# Mutating an antibody Fv against a DsrE family protein

The target is a DsrE family protein from a Nitrospinota bacterium.

Target sequence: MAKKLGILLFNGPDSQDVHTAIGLAESALARGVEVDIFMMHKAVLNSAVPALEALADKGARITVCAHNADQLKAARSEKFHYGSQYDHANIVADSDRYLAFV

Starting Fv, numbered sequentially along each chain: VH: EVQLQQPGPVLVKPGPSVKISCKASGFNFKKYAIHWVKQSHGKSLEWIGLVSGLDGATYYNQQFKGKATLTVDTSSSTAYMDLNSLTSEDSAVYYCTRDSRFYYTFDVWGTGTTVTVSS VL: QIVLTQSPALMAASPGEKVTITCSVSSSIATYVFHWYQQKSETSPKPWIYGAKNLTSGVPVRFSGSGSGTSYSLTISSMEAEDAATYYCQQYYNDVFTFGGGTKLEIK

A model of the two together, with the target as the first chain:
């Protein structure tokens, strides 16, 4: 019944993308919209941004590409799910709106 | 009623292959992945892999790559598992199951197919 | 590489006893991908508790789930004969689904 917003993050911390996505996600959560974020490639390095753990505490689901996280030695959090393109495909399929930051 | 139907017990000799079907009914097959799980006599459950009902994409447990091949026939809402090069270690109950997508829960299970590889 | 270790492997409880079954996970995982299944003799497993804490429809309220990260448990507040079964924990990490070894719960 609740609407779902899916977000793909591709770019790392040198981009403002993570901060824009957090703002959108917070607004969506405040409106009762479910939020799924998938991070791949250099975006896995955004795991060090404290506001992402805070977003997970607010009920957002955050999935990190495990392969990329291992390659780039990204920070780990027990609040994130570690997955792959299977998870990304499920997010795309289940979301009412899907936004890609590439 | 949401169901996954599997064939009854199978007795086979070592060496050849066996193909086990999993017929889905009561839900949109294309929206889900079908998983396969092995249960050796009174032992724990082992995940074999999954196949997407949409496009047939597969993901395998590395331990079962080369042993199992997962396919779908979307037009008949049926998933298949082929087990090749059968040995006594393949004797088990094999389940197909559906993952719930959001929680990744195995929410619907087939009745299981007992495969016995005679020695 | 995620290993689920259930404890105990086998136990018995009298009617009315509190039962606790544990599942340890070798690395921290998100709680929403952690689940419990009930399996009775000669039948398929049934989803029992999903996302660590949520009871599947039809599961009696005497069951509860708890835990996060690497440590999870299933509790029966008051054992009943129909609760005798094998319970499996299960998780999903990096495209791999794994199960615990099971806890066989018997009624005394």

All structures and effects on binding described here are computed, not measured.

Trial 1. The starting design is the first template. Heavy A33M lengthens a small CDR-H1 residue that rests against target Tyr86. The mutation is predicted to impair binding severely. The complex can no longer be modelled with confidence, possibly because there is too little room beside Tyr86 for methionine.

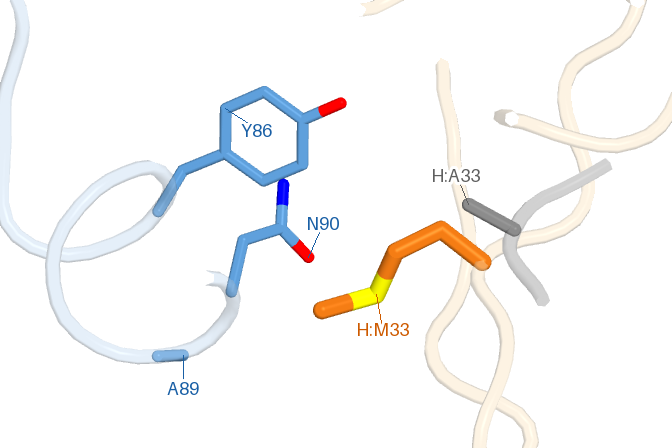
Heavy A33M near target Tyr86, Ala89 and Asn90, with the old side chain gray, the new one orange and target residues blue. The close-ups each come from a single predicted structure, whose polar contacts are dashed; only those that persist from model to model count as bonds in the text.

Trial 2. Light I29Y replaces a CDR-L1 isoleucine that only grazes target Glu78. Computed binding drops sharply, and no reliable pose emerges. So marginal a contact does not explain the loss; the isoleucine may instead support the shape of its loop.

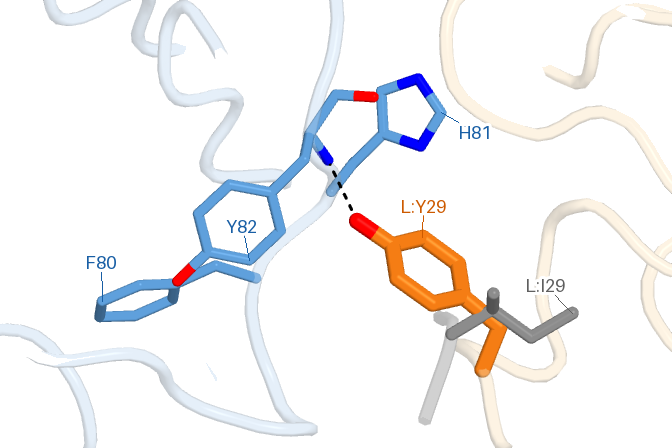
Light I29Y with target Phe80, His81 and Tyr82.

Trial 3. In CDR-H3, heavy R101K alters a residue that forms a salt bridge with target Asp94. Computed binding stays about level. Lysine keeps the bridge, lies against Asp94 and adds a backbone hydrogen bond to target Arg61, so it appears to be an adequate stand-in.

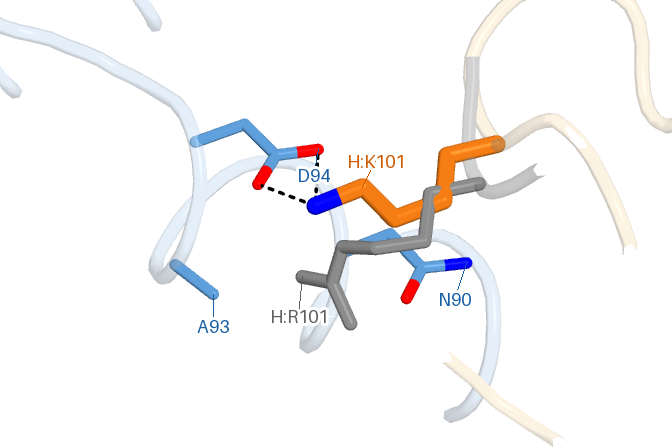
Heavy R101K with target Asn90, Ala93 and Asp94.

Trial 4. Light A30D puts a charge in CDR-L1 where alanine touches target His81. The modelled interaction gets much weaker, and the binder's placement becomes uncertain. A carboxylate may be costly to bury here, particularly with target Glu78 nearby.

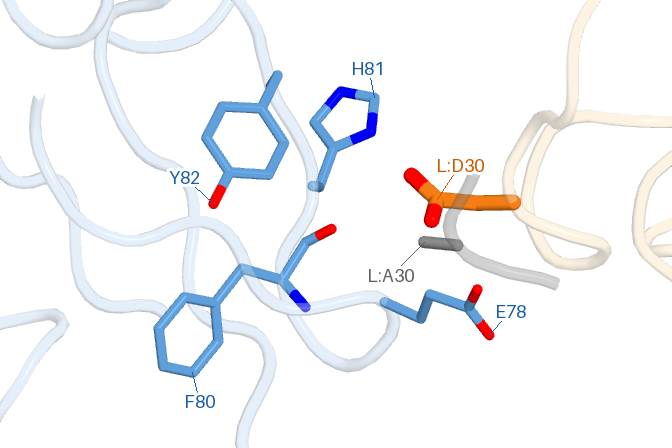
Light A30D with target Glu78, Phe80, His81 and Tyr82.

Trial 5. Light Y32W enlarges a CDR-L1 ring that lies against target Arg61 and His81. Computed binding rises substantially, and this design becomes the template. Tryptophan keeps both partners, and its broader ring probably covers them better. Contacts shift elsewhere too: heavy His35 gains a hydrogen bond to target Tyr86 and heavy Arg101 meets target Asn90 and Ala93, while heavy Phe102 leaves Arg61.

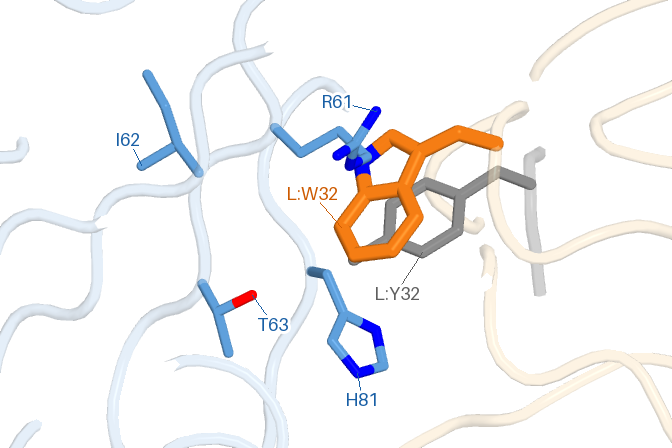
Light Y32W with target Arg61, Ile62, Thr63 and His81.

Trial 6. Light N94S shortens a CDR-L3 residue whose backbone hydrogen-bonds to that of target Tyr82. This is predicted to impair binding. The backbone bond survives, so the local contacts offer no explanation. The cost may be indirect, as heavy Tyr103 loses its hold on target Arg61.

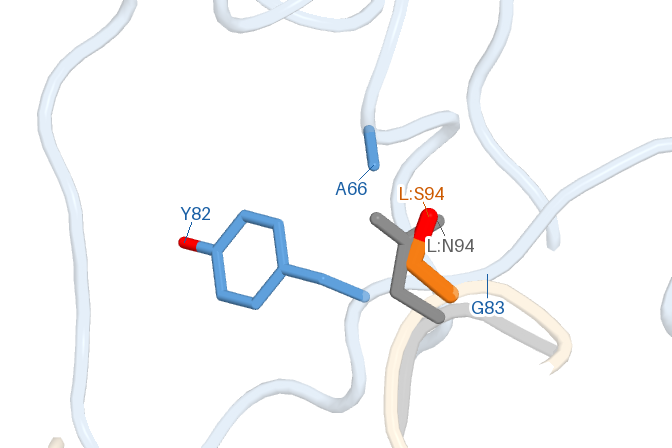
Light N94S with target Ala66, Tyr82 and Gly83.

Trial 7. Light S28Y introduces a ring in CDR-L1 where serine touches target Glu78. Computed binding goes down. Tyrosine reaches only the same glutamate, so its bulk finds no new partner, although the contacts leave the reason for the decline unclear.

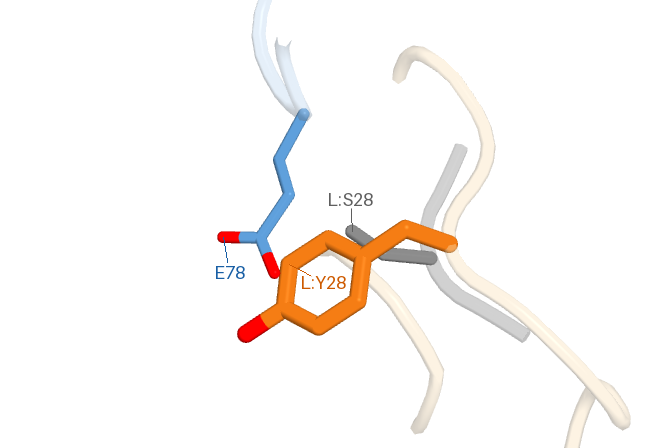
Light S28Y with target Glu78.

Trial 8. Heavy D99K reverses the charge of a CDR-H3 residue that hydrogen-bonds to target Tyr86. The modelled interaction gets weaker. Lysine forms a salt bridge with target Asp94, but the bond to Tyr86 is gone, and heavy Ala33, His35 and Tyr59 also lose contacts with that residue. The new ion pair apparently cannot repay the disruption.

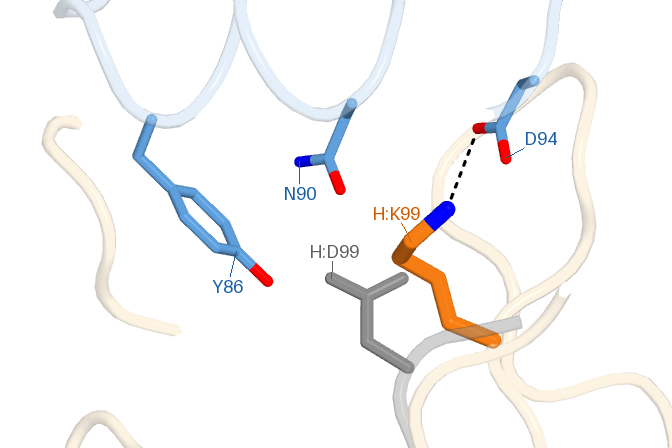
Heavy D99K with target Tyr86, Asn90 and Asp94.

Trial 9. Light D95G removes a CDR-L3 side chain that hydrogen-bonds to target Ser84 but sits near the like charge of target Asp87. The change is predicted to impair binding. Glycine hardly reaches Ser84, and heavy Tyr59 loses its bond to the backbone of target Tyr86. Lost hydrogen bonding, and perhaps a floppier loop, seem to outweigh any relief from repulsion.

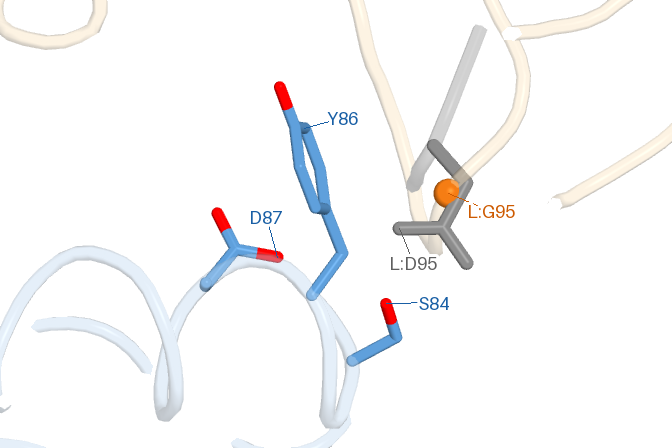
Light D95G with target Ser84, Tyr86 and Asp87.

Trial 10. Heavy D99M swaps the aspartate bonded to target Tyr86 for a nonpolar residue. Computed binding falls steeply. Methionine touches Tyr86 but loses the hydrogen bond, and heavy Ala33 and Tyr59 again lose contacts there. Together with D99K, this suggests that the position needs a short hydrogen-bond acceptor.

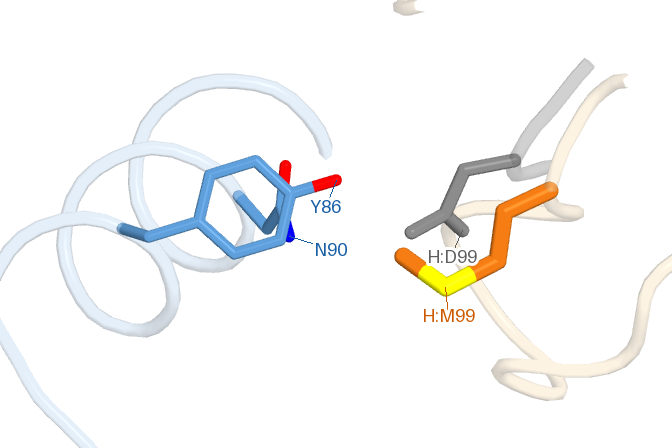
Heavy D99M with target Tyr86 and Asn90.

Trial 11. Heavy Y104L replaces a CDR-H3 tyrosine that lies along target Tyr86, Asp87 and Asn90 and hydrogen-bonds to Asp87. The modelled interaction weakens. Leucine reaches only Asn90, and heavy Ala33 and Tyr59 lose contacts with Tyr86. The branched side chain may unsettle the residues around that target ring.

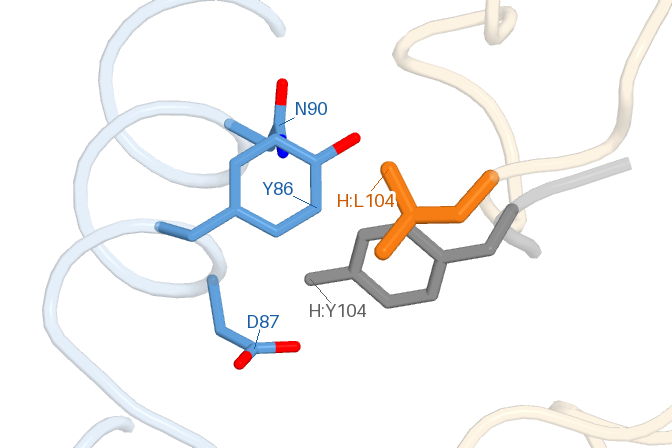
Heavy Y104L with target Tyr86, Asp87 and Asn90.

Trial 12. Heavy R101H changes the arginine that touches target Asn90 and Ala93 and pairs with Asp94. No appreciable change in binding is predicted, and the template stands. Histidine simply rests against Asp94, which suggests that the salt bridge from this position contributes little.

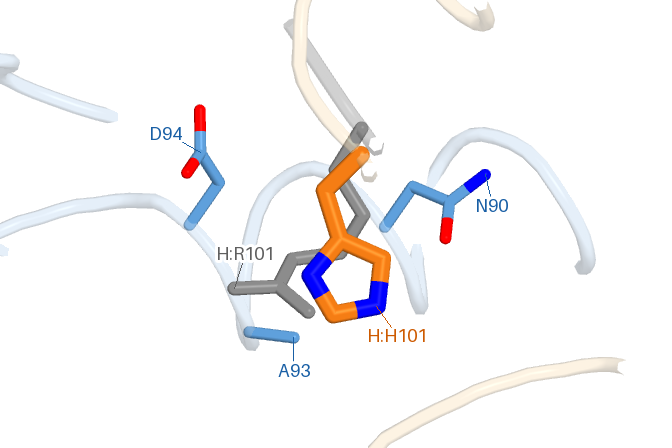
Heavy R101H with target Asn90, Ala93 and Asp94.

Trial 13. Heavy F102R alters a CDR-H3 residue with no lasting target contact in the template. It is predicted to improve binding and is carried forward. Arginine forms salt bridges with target Glu34 and Asp94, hydrogen-bonds to the backbone of target Ala2, and lies against Met1 and Lys4, while its own backbone bonds to target Arg61. Reaching this acidic pair likely outweighs the like charge of Lys4.

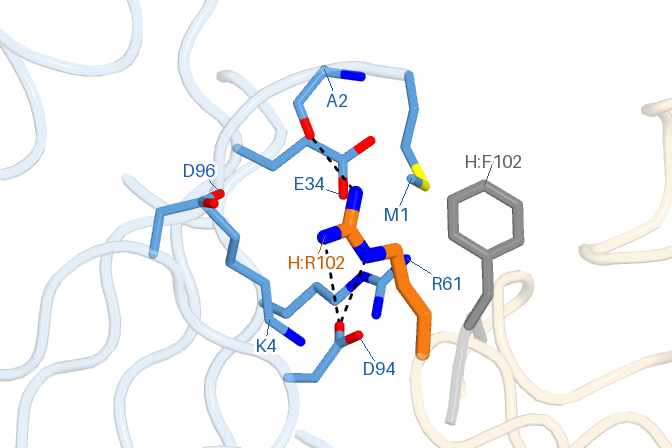
Heavy F102R with target Met1, Ala2, Lys4, Glu34, Arg61 and Asp94.

Trial 14. Light A30L enlarges the alanine beside target His81. Computed binding is essentially unchanged, so alanine stays. Leucine extends the contact to target Lys79 and Phe80, while heavy Tyr103 loses its hydrogen bond to target Arg61. Since leucine fits, the trouble with aspartate here was probably charge rather than size.

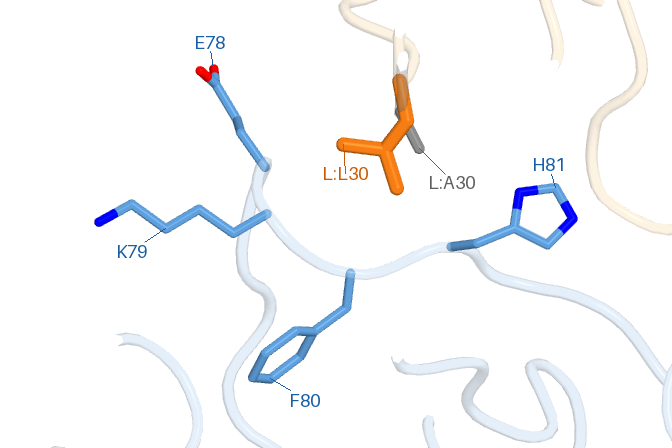
Light A30L with target Glu78, Lys79, Phe80 and His81.

Trial 15. Light D95G, now on the template with heavy Arg102, removes the aspartate that bonds to target Ser84 near Asp87. Computed binding goes down. As before, glycine only brushes Ser84 and heavy Tyr59 loses its bond to the target Tyr86 backbone, so the same explanation plausibly applies.

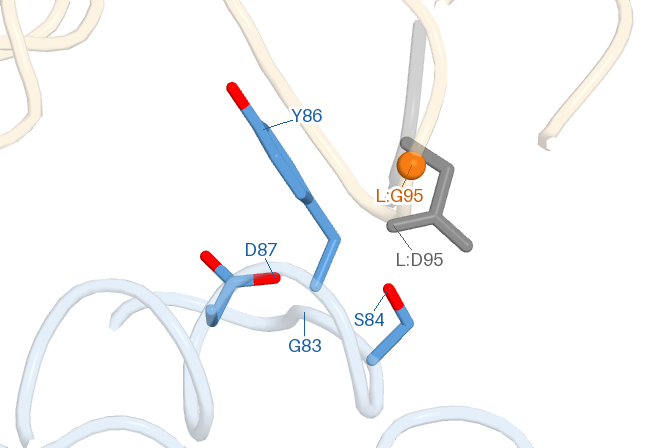
Light D95G with target Gly83, Ser84, Tyr86 and Asp87.

Trial 16. Heavy L50R replaces a CDR-H2 leucine that sits against target Tyr86. The modelled interaction gets stronger, and the template takes on the mutation. Arginine also lies against Tyr86, although heavy Tyr59 loses its contacts there and heavy Tyr103 its bond to target Arg61. A cation–π interaction with the ring could account for the gain, but the contacts alone do not establish it.

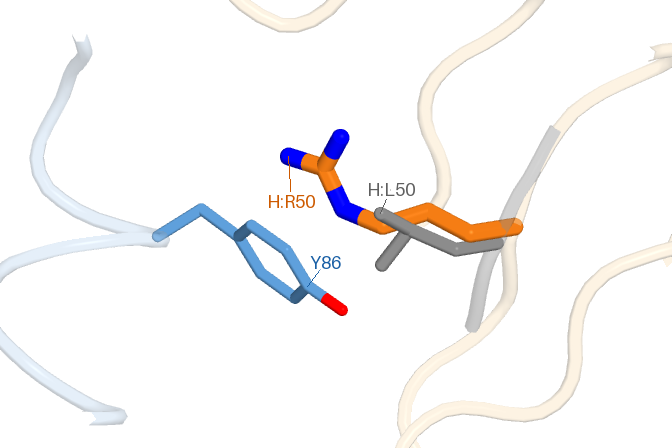
Heavy L50R with target Tyr86.

Trial 17. Heavy Y104A trims away the ring that contacts target Tyr86, Asp87 and Asn90. Predicted binding holds about steady, and tyrosine is retained. Alanine makes no persistent contact, but new hydrogen bonds, from heavy Tyr103 to target Glu34 and from light Ser28 to target Glu78, may compensate. The ring thus seems dispensable in this template. Leucine's earlier cost may reflect its shape or the different template.

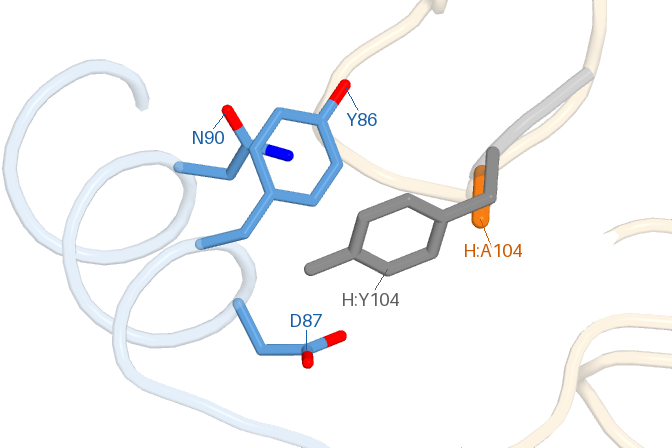
Heavy Y104A with target Tyr86, Asp87 and Asn90.

Trial 18. Light D95G, on the template that now includes heavy Arg50, deletes the side chain bonded to target Ser84. Once more the modelled interaction gets weaker. Glycine loses touch with the target, and a new bond from heavy Tyr104 to target Asn90 does not make up for it. The heavy Tyr59 bond is already absent from this template, which points to the Ser84 bond or loop stiffness as the common cause.

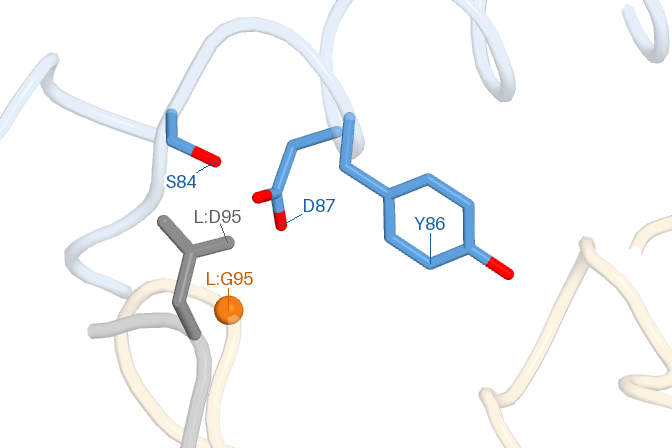
Light D95G with target Ser84, Tyr86 and Asp87.

The best design is the template from trial 16, carrying light Y32W + heavy F102R + heavy L50R. It is predicted to bind far better than the starting design, and its interface is modelled with confidence.

Final sequence: VH: EVQLQQPGPVLVKPGPSVKISCKASGFNFKKYAIHWVKQSHGKSLEWIGRVSGLDGATYYNQQFKGKATLTVDTSSSTAYMDLNSLTSEDSAVYYCTRDSRRYYTFDVWGTGTTVTVSS VL: QIVLTQSPALMAASPGEKVTITCSVSSSIATWVFHWYQQKSETSPKPWIYGAKNLTSGVPVRFSGSGSGTSYSLTISSMEAEDAATYYCQQYYNDVFTFGGGTKLEIK

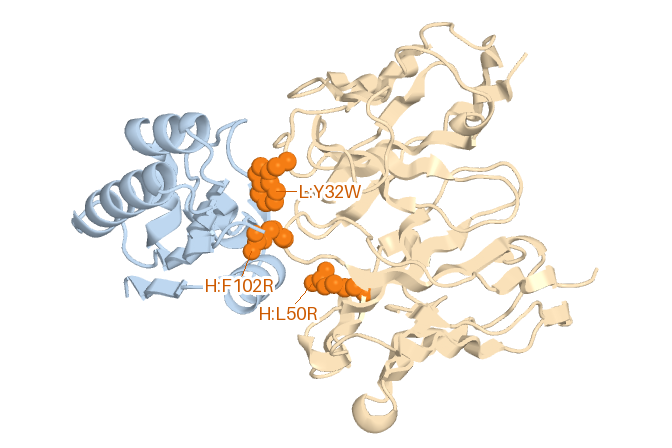
The whole final complex, with the target pale blue, the binder pale orange and the side chains that differ from the start as orange spheres.

The predictions favor a binder that closely surrounds target Tyr86, with a small residue at heavy 33, hydrogen bonds from heavy His35 and Asp99, and arginine over leucine at heavy 50. They favor a broad aromatic ring at light 32 against target Arg61 and His81, and a long positive side chain at heavy 102 to reach target Glu34 and Asp94. Along light CDR-L3, they favor keeping Asn94 beside target Tyr82 and Asp95 bonded to target Ser84, despite the nearby Asp87. Light Tyr92 and Tyr93 also hydrogen-bond to the target, at Asp87 and Arg76 respectively, but are untested.

There is some predicted latitude: heavy 101 accepts lysine or histidine, light 30 accepts leucine, and heavy 104 accepts alanine, though leucine there fares worse on an earlier template. The predictions argue against methionine at heavy 33, long side chains at heavy 99, tyrosine at light 28 or 29, a negative charge at light 30, serine at light 94 and glycine at light 95.